Fitting a nanobody to the mixed surface of a DUF1488 protein

A protein surface that mixes charged and greasy side chains poses two problems at once. A binder has to cover the hydrophobic groups while offering new partners to any polar groups it cuts off from water. The target here, a DUF1488 domain-containing protein, presented such a surface across its strands and neighboring loops. All the structures and binding outcomes that follow came from computer prediction, and none was measured.

Target sequence: MTLSFPNPARSYDESKRRVRFLGHDGMFEVRFFVAAEVLSSNLVERTAVSDDYLASFDALRPKILKAAQAAYKAKNAQSIMLDLENFK

Starting nanobody (VHH) sequence: QVQLVESGGGLVQAGGSLRLSCAASGFTFSINQMNWFRRAPGKEREFVAAINSSDGSTFYTDSVQGRFTISRDHAKNTVSLQMNSLRPEDTAVYYCAALNMQPSDMRYYWGQGTRVTVSA

Predicted complex (target, then binder):
């Protein structure tokens, strides 16, 4: 079984400034978060709202999912935070 | 409390059709998606279809694209899966699932499943 992301759902958490999404490893749900500063490279951050961060996530999705796969391989945890270090 | 109850499973011949239903209670309006998953004998549970609550858009796994249709009936608070052109490899227990993406409660809520058997 491998980690997959067949459901494109994502949600912005304003208070923690991160986007949430879910992966699947067989029967396991794996919780992922991507920090807003990862997403801000596509934004004018001082005026950005939730929809702007979600649009940035969608534009960066291939890179984010690749980073999520790499992080899961390294940690194999049920909850994984992706920050700038995961995108070097 | 969220409860999901599937129905409509049964035995059907290859090429036939079935319609699954999922009765939902206790949902908040913040539930992002309604989903169907399935688990074939000896295999792990896999995603089948989703329908977004906000705009009604749908998404399907490749093996069912064009054969299965997910739909939602707001008046009856149900979600359905119309399964056409059924094949023996569609044999599985089918689970309804609600996806909650609330800040404090990010998870799927699962139904008990309904069995579908497709005979050759």

Residues are numbered sequentially along each chain, with no antibody numbering scheme. Each design was made from, and compared with, the best one so far, called the parent.

The N35S design was predicted to bind worse than its parent. Asn35, in the binder's CDR1, had formed a hydrogen bond with target Asn7. Serine is shorter and may not have reached that partner, though the variant could not be placed reliably on the target.

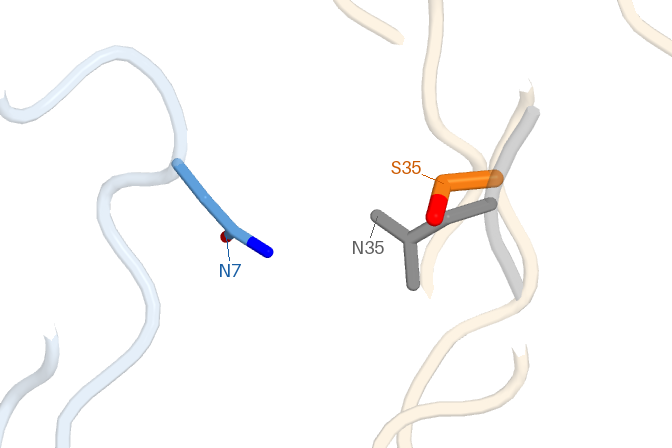
N35S beside target Asn7, with the old side chain in gray, the new one in orange and the target in blue. Only one of the repeated predictions is pictured each time, with dashes for its possible hydrogen bonds; the text goes by what most predictions agree on, which may be fewer bonds.

With L99F, predicted binding suffered badly. Leu99 in CDR3 had only grazed target Asn7, Ala9 and Leu22. No trustworthy complex emerged for phenylalanine, but one reading is that this light contact left too little room for a rigid ring.

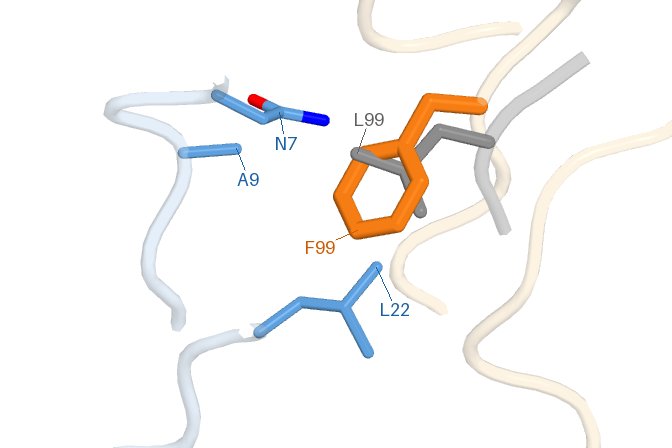
L99F with target Asn7, Ala9 and Leu22.

The computed effect of Y108P was strongly unfavorable. Tyr108 in CDR3 had hydrogen-bonded to target Asn7 and His24, rested against Leu22, His24 and Glu29, and made a backbone hydrogen bond to Glu29. Proline lacks both the phenol ring and a backbone NH. With the variant's position uncertain, either loss could have mattered.

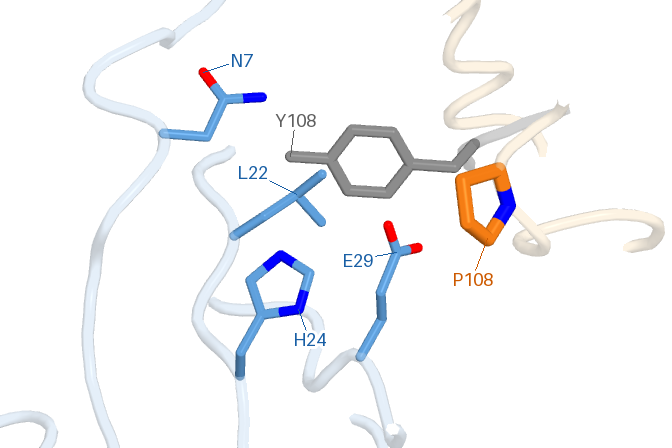
Y108P with target Asn7, Leu22, His24 and Glu29.

The modelled outcome of L99Y was a large loss, with no dependable binding geometry. Tyrosine offered a hydroxyl where leucine had lain near target Asn7, yet it fared poorly just as phenylalanine had. Their shared bulk seemed the likely trouble.

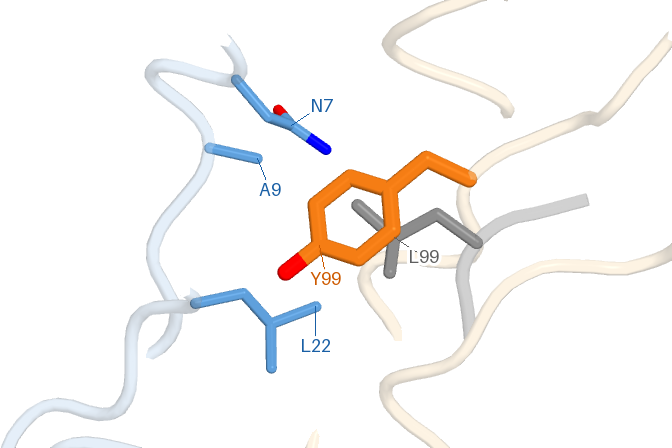
L99Y near target Asn7, Ala9 and Leu22.

Built into the parent, Y108A was predicted to loosen binding sharply. The complex was unresolved, but alanine keeps an ordinary backbone, so this result pointed to the tyrosine side chain and its contacts with target Asn7, Leu22, His24 and Glu29.

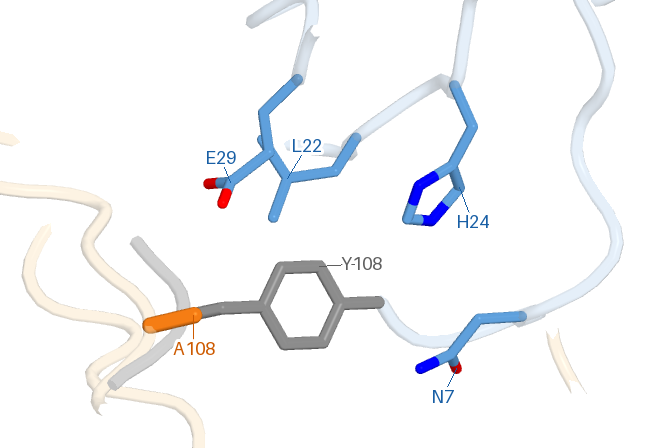
Y108A, overlaid on the parent's pose, with target Asn7, Leu22, His24 and Glu29.

Predicted binding after Q33T was about the same. Threonine kept the hydrogen bond from this CDR1 position to target Asn7, suggesting that a smaller polar group could do glutamine's job. Binder Trp110 lost its hydrogen bond to target Glu29 at no evident cost. The substitution was not kept.

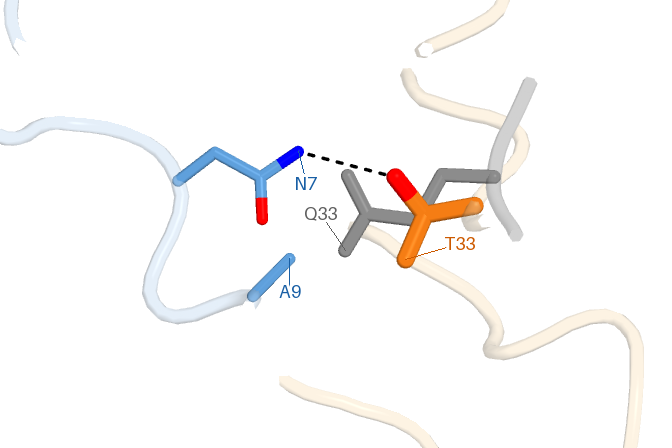
Q33T with target Asn7 and Ala9.

The R107Y design performed worse than the parent in the prediction. Arg107 in CDR3 had made only glancing contact with target Glu29. Removing a positive charge near that carboxylate may have cost some attraction, but there was no reliable complex to confirm it.

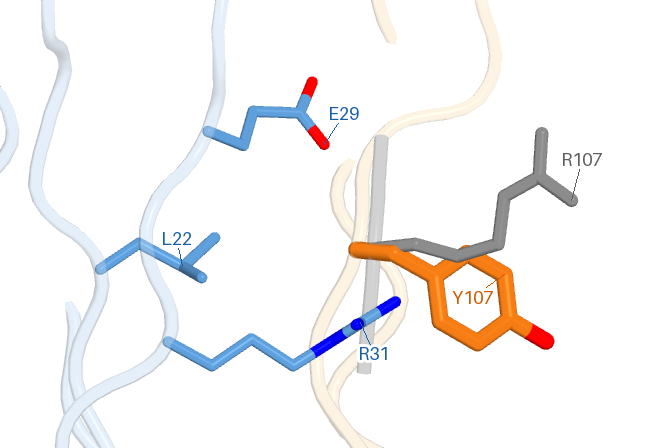
R107Y with target Leu22, Glu29 and Arg31.

With F59T, computed binding was essentially unaffected. Phe59 in CDR2 had leaned on target Pro8, which threonine scarcely reached, and binder Met106 also lost its packing against target Arg31. The aromatic ring appeared dispensable, but the starting design remained the parent.

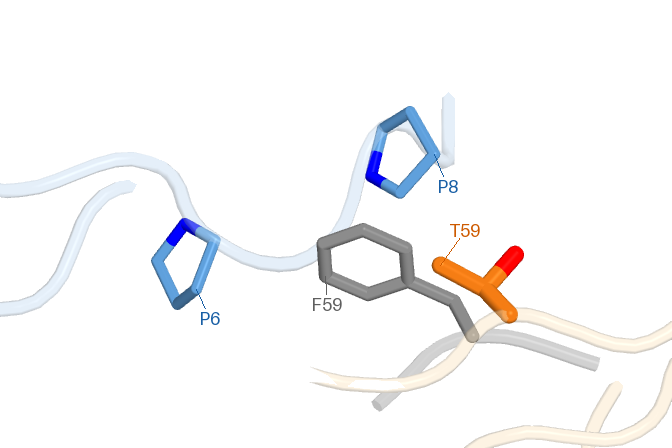
F59T with target Pro6 and Pro8.

The predicted effect of P103D was favorable, and this design became the parent. Pro103 in CDR3 had rested against target Arg20, whereas aspartate only brushed it, and binder Met101 lost its packing against target Ser11. These contacts did not explain the gain. A freer backbone or a negative charge near the arginine might have helped.

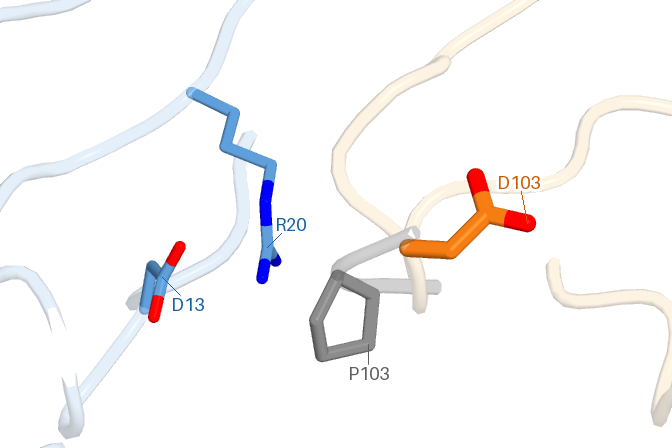
P103D with target Asp13 and Arg20.

For M101E, D105Y and Y108G together, the modelled outcome was a large loss. In the parent's CDR3, Met101 had lain against target Ala9 and Arg10, with backbone hydrogen bonds to Ser11 and Arg20, while Asp105 formed a salt bridge with target Arg31. The variant had no credible placement. Removing Tyr108 could have been enough to cause this, so the other two substitutions could not be judged.

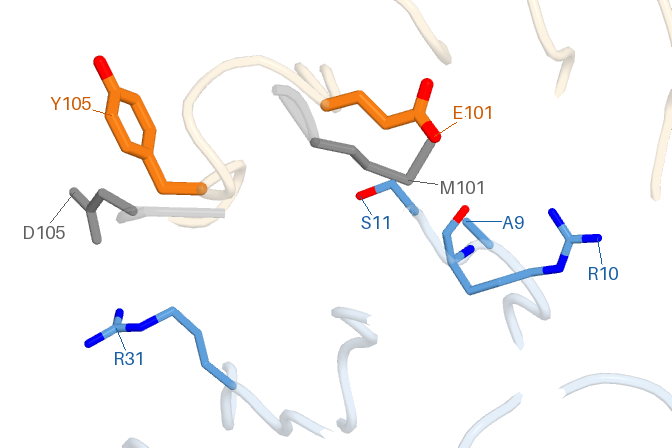
M101E and D105Y, overlaid on the parent's pose, with target Ala9, Arg10, Ser11 and Arg31.

Introducing M106D loosened predicted binding greatly and left the binder's position in doubt. Met106 in CDR3 had nestled against target Arg20, Phe21 and Leu22. An acid might look attractive beside arginine, but a short, strongly hydrated aspartate probably could not replace methionine's nonpolar contact.

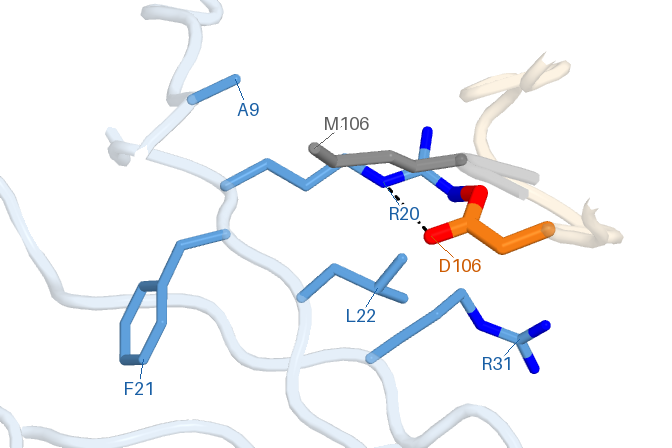
M106D with target Ala9, Arg20, Phe21, Leu22 and Arg31.

After Q33N, N52D and D103S, predicted binding was stronger, and all three were carried forward. Asn33 kept the hydrogen bond to target Asn7 and added packing against Ala9. Position 52 in CDR2 had no consistent target contact before or after, and Ser103 skimmed target Arg20 as aspartate had.

Elsewhere, binder Leu99 settled against target Leu22, Met101 regained target Ser11, and Ser104 gained a hydrogen bond to target Arg18. Binder Met106 lost its packing against target Leu22, and Trp110 its hydrogen bond to target Glu29. No single substitution could be credited for the improvement.

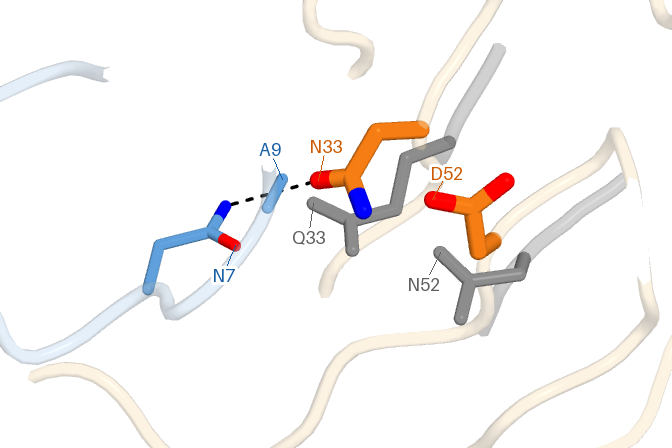
Q33N and N52D with target Asn7 and Ala9.

The N33A design was predicted to perform far worse than its parent. Alanine could not make the hydrogen bond to target Asn7 and hardly reached Ala9. In CDR3, Leu99 and Met101 lost their packing against target Leu22 and Ser11, respectively, and Tyr108 lost its backbone bond to target Glu29, although Met101 picked up target Phe21. Glutamine, threonine and asparagine had all bonded to Asn7, so that link plausibly steadied the wider interface.

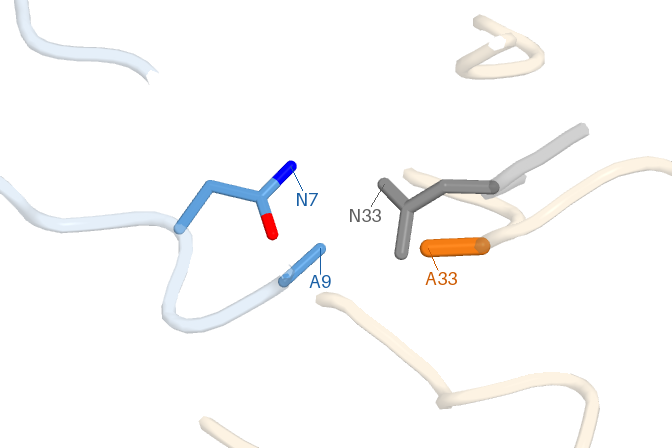
N33A with target Asn7 and Ala9.

With S104D, predicted binding improved. Ser104 in CDR3 had hydrogen-bonded to target Arg18 and sat against Phe33. Aspartate kept the Phe33 contact and formed salt bridges with target Lys16, Arg18 and Arg20. It also lay close to the like charge of target Asp13, but attraction to the basic cluster apparently outweighed that repulsion. This design became the parent.

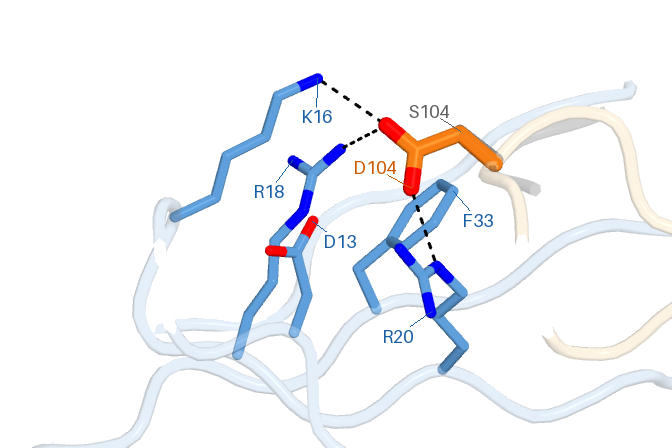
S104D with target Asp13, Lys16, Arg18, Arg20 and Phe33.

The computed effect of F59V was favorable, and valine was kept. Both side chains pressed against target Pro8, so the contacts alone gave no explanation. A compact, wholly nonpolar group may have suited the proline ring better than bulky phenylalanine or polar threonine, though threonine was tested in an earlier parent.

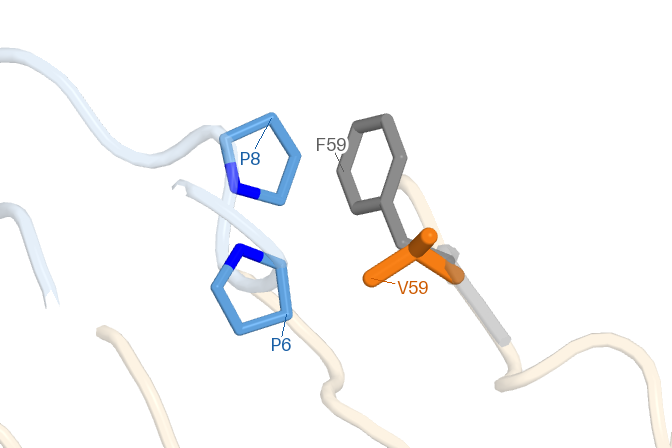
F59V with target Pro6 and Pro8.

The predicted outcome of combining L99T, M106Q and Y108K was a large loss, with no well-defined complex. Binder Leu99 and Tyr108 had both covered target Leu22. Met106 had contacted target Arg20, Phe21, Arg31 and Phe33, with a backbone hydrogen bond to Arg31. Making all three positions more polar probably dismantled much of the hydrophobic contact, but their shares of the damage could not be separated.

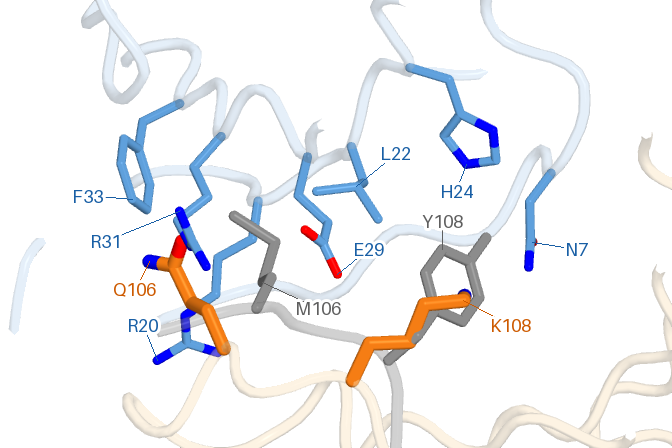
M106Q and Y108K, overlaid on the parent's pose, with target Asn7, Arg20, Leu22, His24, Glu29, Arg31 and Phe33.

Placed in the parent, D55H roughly preserved predicted binding. Asp55 in CDR2 had only a marginal contact with target Arg10, and histidine found no steady partner, while binder Met101 gained packing against target Ser11. Position 55 seemed peripheral, and the parent kept its aspartate.

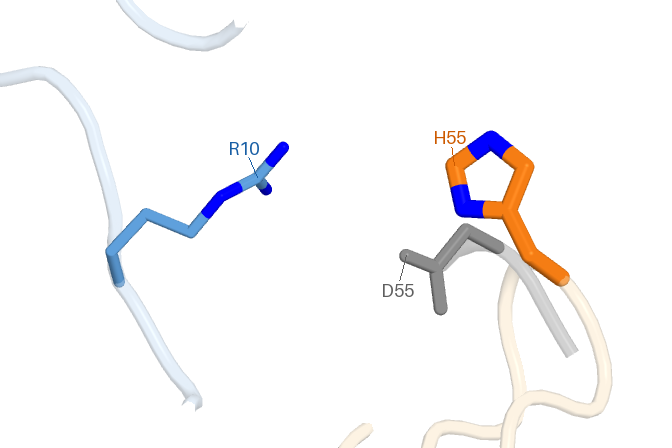
D55H with target Arg10.

Modelled binding after Y108S was much weaker. Serine retained the backbone hydrogen bond to target Glu29 and added one through its side chain. However, tyrosine's bonds to target Asn7 and His24 disappeared along with its packing, and binder Met106 lost its backbone bond to target Arg31. A new polar contact evidently could not make up for the missing phenol ring.

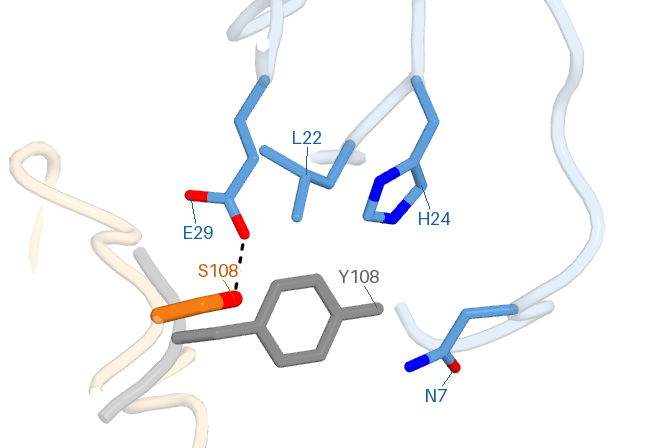
Y108S with target Asn7, Leu22, His24 and Glu29.

The M106E design was predicted to bind far worse than the parent, and no reliable arrangement was found for it. Glutamate is closer to methionine in length than aspartate is, yet both acids did badly. That suggested a penalty for burying charge where methionine had met target Phe21 and Phe33, even with Arg20 and Arg31 nearby.

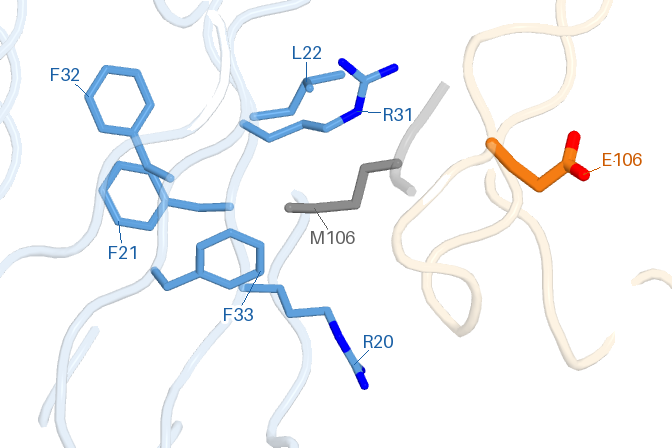
M106E, overlaid on the parent's pose, with target Arg20, Phe21, Leu22, Arg31, Phe32 and Phe33.

The best design overall was the one produced by F59V, which ranked far above the start and had a confidently predicted interface. Relative to the starting sequence, it carried Q33N, N52D, F59V, P103S and S104D.

Final sequence: QVQLVESGGGLVQAGGSLRLSCAASGFTFSINNMNWFRRAPGKEREFVAAIDSSDGSTVYTDSVQGRFTISRDHAKNTVSLQMNSLRPEDTAVYYCAALNMQSDDMRYYWGQGTRVTVSA

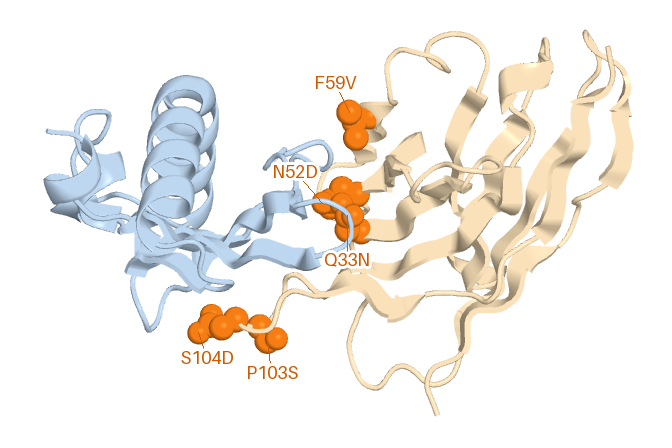
The whole final complex, with the target in pale blue, the binder in pale orange and the side chains that differ from the start as orange spheres.

For this target, the predictions favored an interface carried mainly by CDR3. They preferred tyrosine at binder position 108, spanning target Asn7, Leu22, His24 and Glu29, and a flexible, nonpolar methionine at 106. They also favored aspartate at 104, facing target Lys16, Arg18 and Arg20. Binder Met101 and Asp105 added packing and a salt bridge, respectively, though neither was tested alone. Along the target's loop, the preferred arrangement was hydrogen-bonding side chains at binder positions 33 and 35, both asparagine in the best design, to hold Asn7, with a compact valine at 59 against Pro8.

The predictions argued against aromatic rings in place of Leu99, small residues or proline at 108, alanine at 33, serine at 35 and tyrosine in place of Arg107. They also favored placing charge with care. An acid helped at 104, where it could pair with a cluster of basic side chains, but was heavily penalized at 106, where the target appeared to need hydrophobic contact.